# A nanobody against a DUF982 protein

The starting design is a nanobody (VHH) modelled against a largely helical surface of a DUF982 domain-containing protein from Hyphomicrobiales. All structures and binding effects described here are computed rather than measured.

Target sequence: MDFTPNVWIKDGDFSLREVVSVPDAAEFLEAWPHDRRSPFFYLAENAMQAAINGSIPVEEAREAFETFCTEAGILADEAPKD

Starting design: QVQLQESGGGLVQAGGSLRLSCTTSGRTDGIILLSWFRQAPGEEREFVGAIRLVNGKTDYADSVKGRFTISRDNAKNTFYLQMNSLKTEDTAVYYCAALDLLTGSFVDFRAYWGQGTQVTVSS

Backbone model:
């Protein structure tokens, strides 16, 4: 269930993390702080489970996860540039 | 359209308990999450807790963990907030909300809100 392309996220002021698959994204979401779980968090969580269940394509799950990352302010460009 | 109505608010002494109810009506087949929020005067609206419809798993804000419990009664289209060991800082207007997933997308949603119910905790 690999993402194509991978999703790059900010992991601190100067660090990036690469999220490579639906299970990887689900693990990241499970660790997300409970008091910062916006509607976009729950949409992304639901999409990961739907992809795992075979109900939606991985690309739709990736889109939902990327949207959450944008809303949370953690979406980064593909691969570090500096 | 989804309509939400809270009930069960009131005045309670610190250390006491209160159960809030939220009844849902209208078209509910797209709802993925039911949640409670609260807002004290002069404060921003604060997340209290949520229950996922797909599996019944719950989330709670740290300030209420161990004291508040969310549950559902699908037969009555109602979900509850059981509030135990109440503190004066729990005083707020409590809102229930539903997160409705729009057809064909996992990025589009609509949130529906109740009108709120006052909870006042006296010392």
């Amino acid at each position: 269930m690999d993402f194509t392309p991978n999703v790059w996220i900010k992991d601190g002021d100067f660090s990036l993390r690469e999220v490579v698959s639906v299970p990887d994204a689900a693990e990241f979401l499970e660790a997300w702080p409970h008091d910062r779980r916006s509607p976009f968090f729950y949409l992304a969580e639901n999409a990961m489970q739907a992809a795992i269940n075979g109900s939606i394509p991985v690309e739709e799950a990736r889109e939902a996860f990327e949207t959450f990352c944008t809303e949370a302010g953690i979406l980064a460009d593909e691969a570090p540039k500096d | 359209q989804v309509q939400l109505q809270e009930s069960g608010g009131g005045l309670v002494q610190a250390g006491g308990s209160l159960r809030l109810s939220c009844t849902t009506s209208g078209r509910t087949d797209g709802i993925i999450l039911l949640s409670w929020f609260r807002q004290a005067p002069g404060e921003e609206r604060e997340f209290v807790g949520a229950i996922r419809l797909v599996n019944g798993k719950t989330d709670y804000a740290d300030s209420v963990k161990g004291r508040f419990t969310i549950s559902r009664d699908n037969a009555k289209n109602t979900f509850y907030l059981q509030m135990n060991s109440l503190k004066t800082e729990d005083t707020a207007v409590y809102y229930c909300a539903a997160l409705d997933l729009l057809t064909g997308s996992f990025v589009d949603f609509r949130a529906y809100w109740g009108q709120g119910t006052q909870v006042t905790v006296s010392s």

Numbering runs sequentially along each chain, not by an antibody scheme. In the binder's CDR1, I32 lies against target L43 and N46, and L33 against target Y42. CDR2 supplies the polar contacts: R52 forms a salt bridge with target E45, close to the like charge of target R37, while D59 pairs with R37 and hydrogen-bonds to target H34 and Y42.

In CDR3, L99 meets target P39, L101 meets target L43, and F109 covers target P39, F40 and L43. Binder F106 rests on target N46, A47, A50 and I56, and binder V107 on target E63, A64 and T67. Each design is compared with its parent, the best design up to that point.

## CDR3 along the target helices

The first design carries L101->K in CDR3 and is predicted to bind better. Lysine keeps the leucine's contact with target L43, while binder I32 gains target Y42 and binder F106 gains target E60. Binder D62 also approaches the like charge of target D35. The site may not need a large hydrophobic group, though the local contact does not explain the gain. This design becomes the parent.

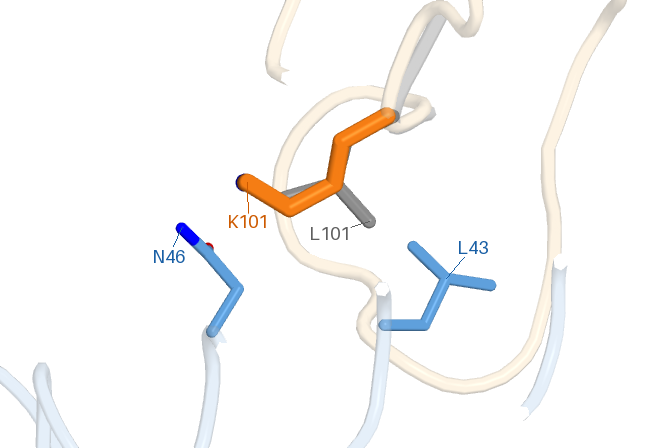
L101->K beside target L43 and N46, with the old side chain in gray, the new one in orange and target residues in blue. Only one of the repeated predictions is pictured each time, with dashes for its possible hydrogen bonds; some don't hold up in repeat predictions, and the text doesn't count them.

A50->M + K101->H is strongly disfavored by the calculation. In CDR2, methionine presses on target Y42, which alanine only grazed, while histidine largely withdraws from target L43. Binder V54 reaches target Q49, but binder D59 loses its hydrogen bond to Y42 and F106 loses target E60. Methionine may crowd the tyrosine, although neither swap is tested alone. The parent stays.

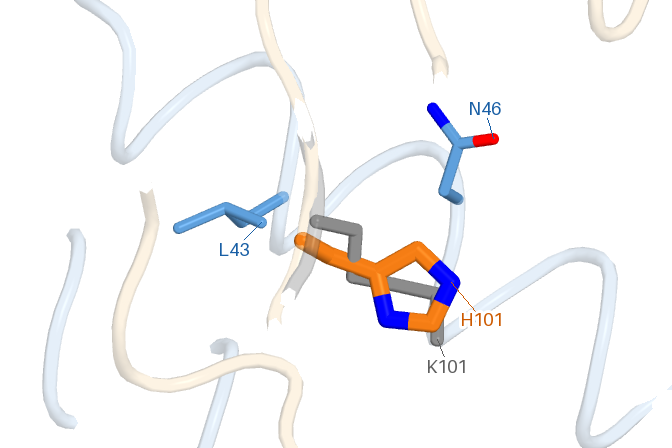
K101->H beside target L43 and N46.

The CDR3 swap V107->K is predicted to be neutral. Lysine retains the valine's contacts with target E63 and T67 and adds a salt bridge to E63. The cost of taking water from the charges may offset that pairing. Valine is kept.

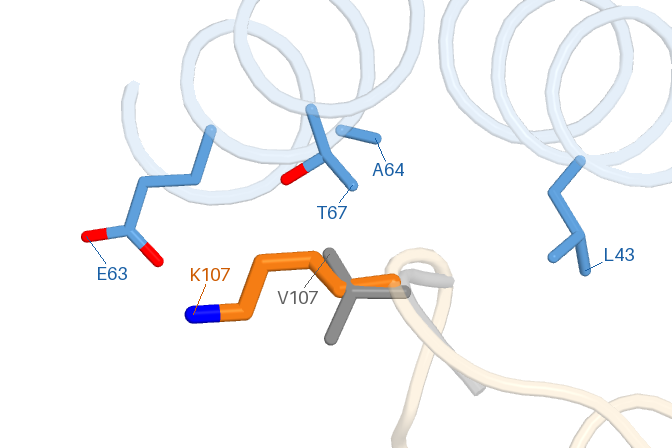
V107->K with target L43, E63, A64 and T67.

With L99->I + F109->L, the design ranks far worse and is set aside. In the parent, both residues touch target P39, and F109 extends over F40 and L43; the variant cannot be placed reliably. Both swaps preserve hydrophobicity, which suggests that shape matters here as well.

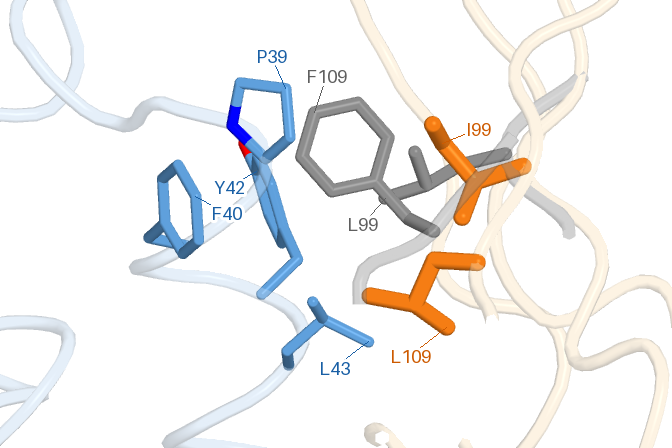
L99->I + F109->L laid onto the parent's pose, with target P39, F40, Y42 and L43.

## CDR1 and CDR2 around target R37, Y42 and E45

I32->Y + R52->Y is computed to be highly unfavorable. The parent's I32 touches target Y42, L43 and N46, and its R52 pairs with target E45. Tyrosine adds bulk at the first site and cannot supply the charge at the second. No dependable arrangement emerges to show which matters more, and neither swap is kept.

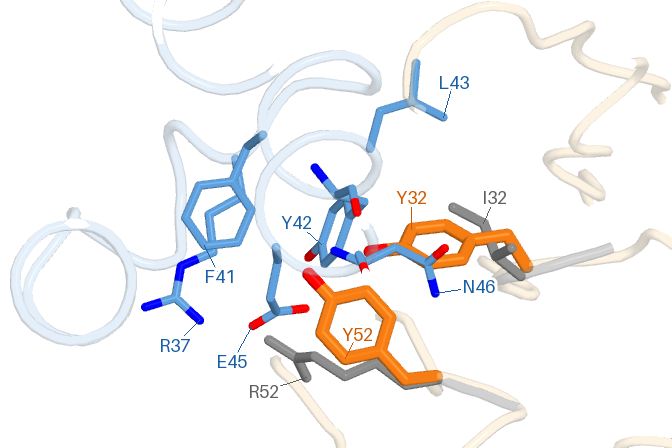
I32->Y + R52->Y on the parent's pose, with target R37, Y42, L43, E45 and N46.

L33->F + R52->L is predicted to bind far worse, and its placement is uncertain. Phenylalanine enlarges the side chain facing target Y42, while leucine removes the partner of target E45. Either change could be responsible, and the parent stands.

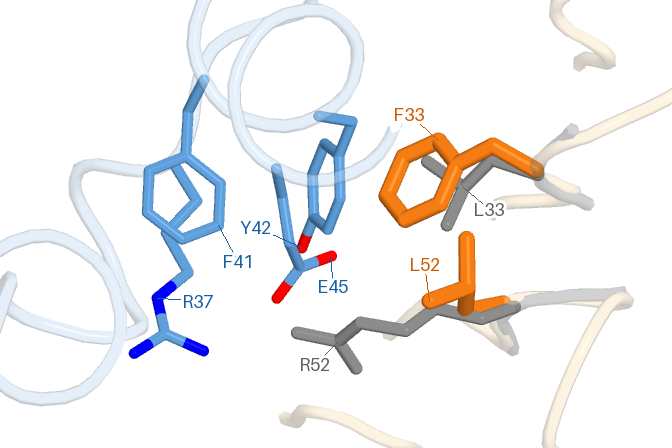
L33->F + R52->L on the parent's pose, with target R37, F41, Y42 and E45.

On its own, R52->V ranks worse. Valine touches target Y42 and removes the like-charge approach to target R37, but gives up the salt bridge with E45. That pairing appears to be worth more than the repulsion costs, so arginine remains.

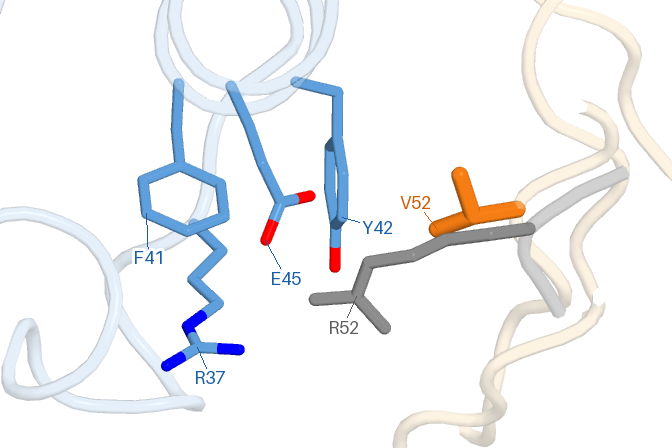
R52->V with target R37, F41, Y42 and E45.

The calculation strongly disfavors D59->E + F109->S and finds no trustworthy pose. Glutamate keeps the charge but lengthens the side chain that met target H34, R37 and Y42. In CDR3, serine removes the ring covering target P39, F40 and L43. The two effects cannot be separated, and both swaps are dropped.

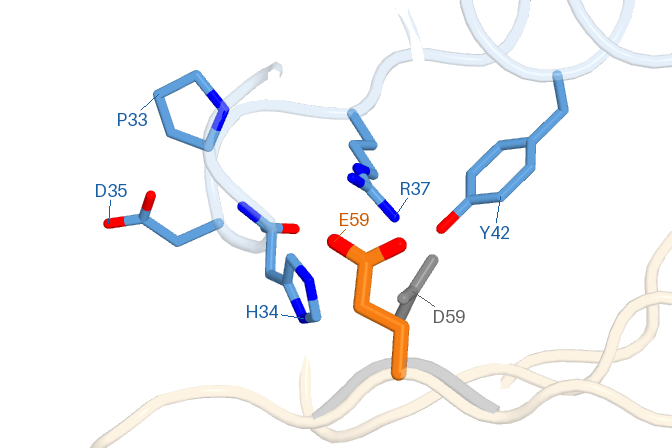
D59->E on the parent's pose, with target H34, D35, R37 and Y42.

## The patch at target P39, Y42 and L43

L33->V + K101->A is favored by the calculation. Valine still reaches target Y42, whereas alanine only brushes L43. Binder F47, L99 and V107 gain contacts with target D35, Y42 and A64, respectively; binder I32 loses target N46, and D59 loses its hydrogen bond to target H34. Smaller side chains may let the surfaces settle differently, but the credit belongs to the pair. This is the new parent.

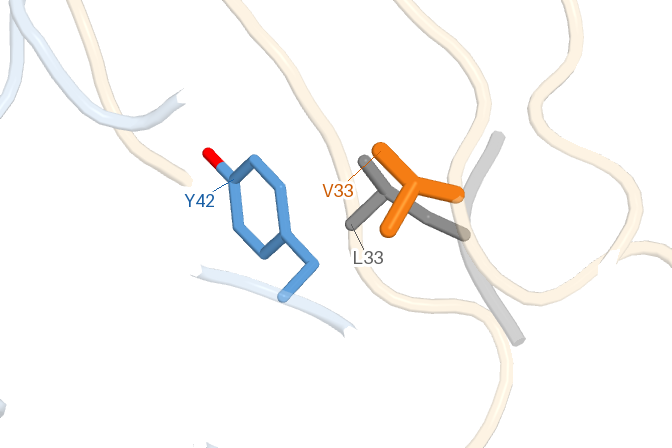
L33->V beside target Y42.

F109->Q is predicted to be strongly deleterious. Glutamine holds on to target L43 but loses P39 and F40. Neighboring contacts shift too, with binder I32 and R52 leaving target Y42 as binder A50 meets it. A flexible amide seems a poor substitute for a broad ring on this nonpolar patch, and phenylalanine stays.

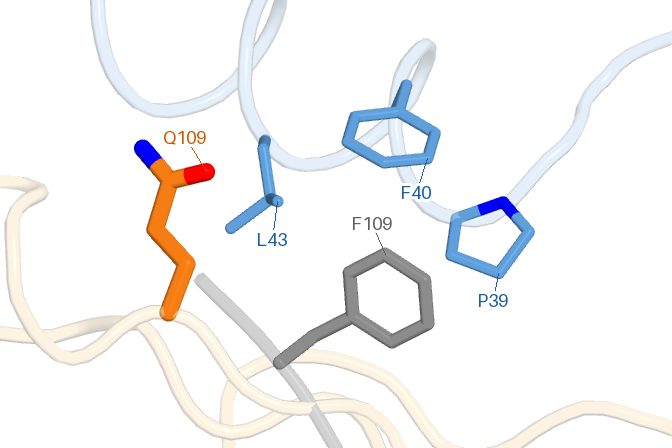
F109->Q with target P39, F40 and L43.

L99->A + D108->R, both in CDR3, is computed to be favorable. Alanine keeps the contact with target P39 and gives up Y42, while position 108 only skims target L43 before and after. The contacts do not explain the gain, though a more positive binder may suit this acidic target. Both swaps pass into the parent.

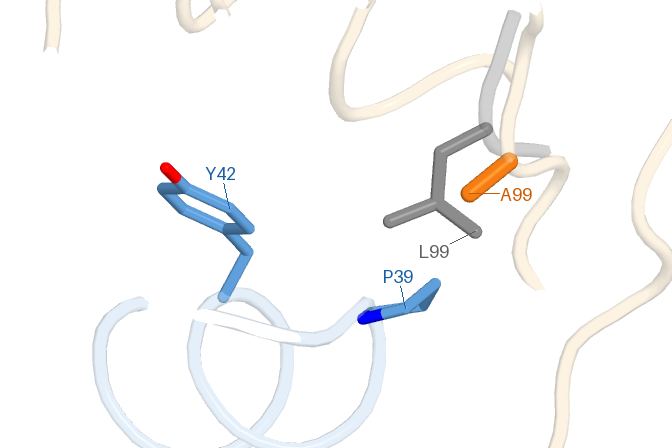
L99->A with target P39 and Y42.

I32->V ranks about level with the parent. The shorter CDR1 side chain keeps target L43 and loses Y42, which binder A50 now touches. The extra carbon of isoleucine seems to contribute little, and the swap is not adopted.

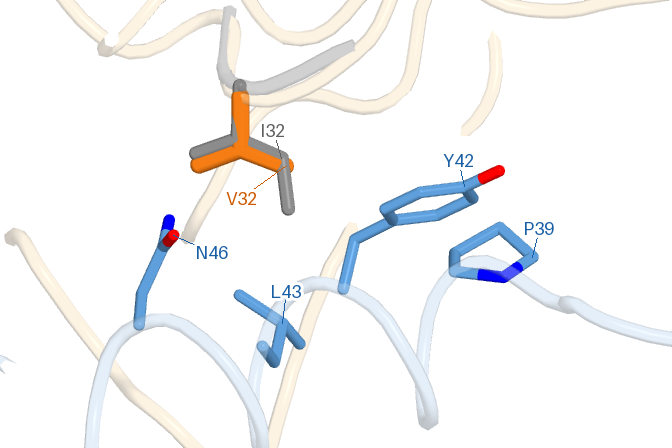
I32->V with target P39, Y42, L43 and N46.

## The flanking contacts of CDR2 and CDR3

The single swap D59->F ranks far worse and leaves the binding geometry unresolved. The parent's aspartate lies against target H34, pairs with R37 and hydrogen-bonds to Y42. A phenyl ring is bulkier and can make neither polar interaction, which plausibly accounts for the loss. Aspartate is retained.

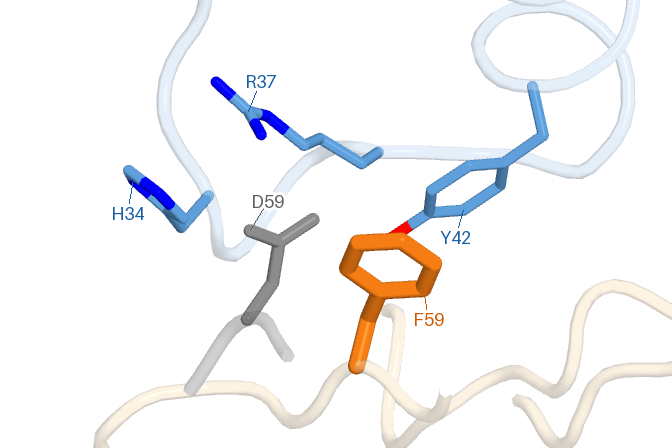
D59->F on the parent's pose, with target H34, R37 and Y42.

V33->W + F106->E is predicted to bind much worse, with no reliable placement. Tryptophan brings a large ring to where valine met target Y42. Glutamate puts a negative charge where phenylalanine lay among target N46, A47, A50, I56 and E60, a partly nonpolar site with an acid of its own. Both could be costly, and neither is carried forward.

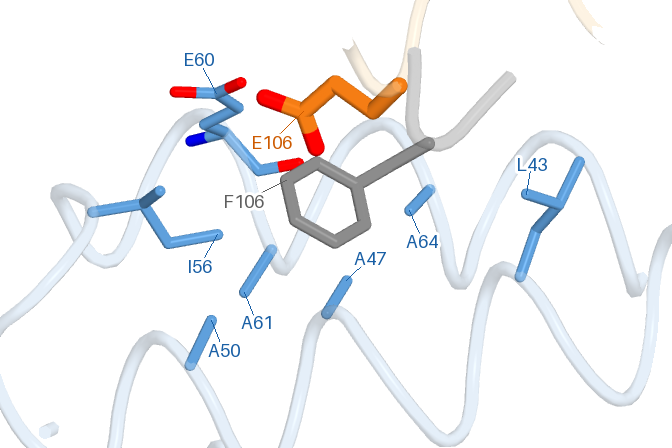
F106->E on the parent's pose, with target A47, A50, I56 and E60.

For R52->L + V107->Q, the computed effect is very unfavorable and the pose is uncertain. Leucine cannot reproduce the arginine's salt bridge to target E45, and glutamine replaces a compact contact with target E63, A64 and T67. Since position 107 tolerated lysine in an earlier parent, suspicion falls on position 52, without proof. The parent is unchanged.

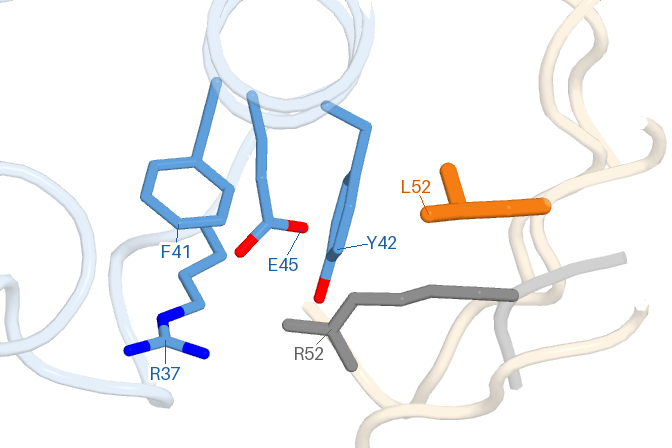
R52->L on the parent's pose, with target R37, F41, Y42 and E45.

R52->E + R108->G is heavily disfavored by the calculation, which yields no convincing complex. Glutamate would face the like charge of target E45, where arginine formed a salt bridge. Binder R108 had only a glancing contact with target L43, but glycine removes its charge and may loosen CDR3. The pair is not kept.

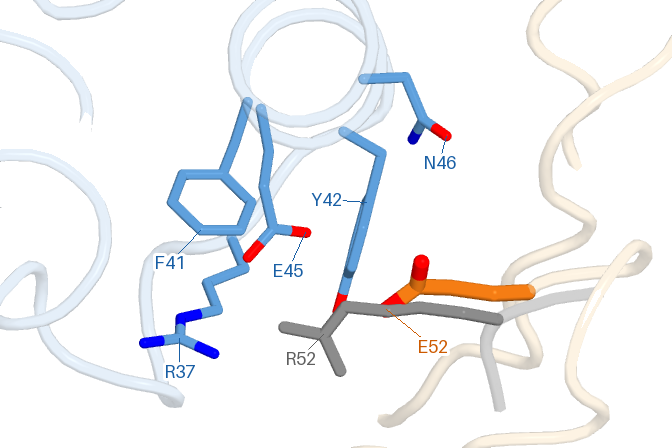
R52->E on the parent's pose, with target R37, Y42, E45 and N46.

## The interface as a whole

The best design of the series carries L33->V + L99->A + L101->A + D108->R relative to the start. It ranks far better than the starting design, and its interface is predicted with confidence.

Final design: QVQLQESGGGLVQAGGSLRLSCTTSGRTDGIIVLSWFRQAPGEEREFVGAIRLVNGKTDYADSVKGRFTISRDNAKNTFYLQMNSLKTEDTAVYYCAAADALTGSFVRFRAYWGQGTQVTVSS

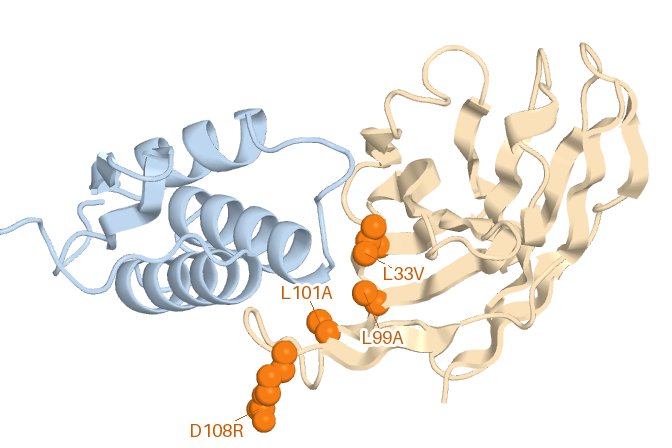
The final complex, with the target in pale blue, the binder in pale orange and side chains that differ from the start as orange spheres.

The predictions favor a binder that combines aromatic cover of the target's helical surface with matched charges beside it. Single swaps give the clearest support to three binder residues: phenylalanine at 109 over target P39, F40 and L43; aspartate at 59 for target R37 and Y42; and arginine at 52 for target E45. Binder F106 also makes broad contact, although its only replacement comes paired with another swap.

Around these residues, the favored designs have compact side chains at binder positions 33, 99 and 101 and arginine at 108, on the evidence of paired swaps. Position 32 accepts isoleucine or valine, and position 107 valine or lysine. The predictions argue against removing or reversing the CDR2 charges and against replacing the CDR3 rings with smaller or polar groups. More tentatively, they disfavor added bulk at binder positions 32, 33 and 50, around target Y42.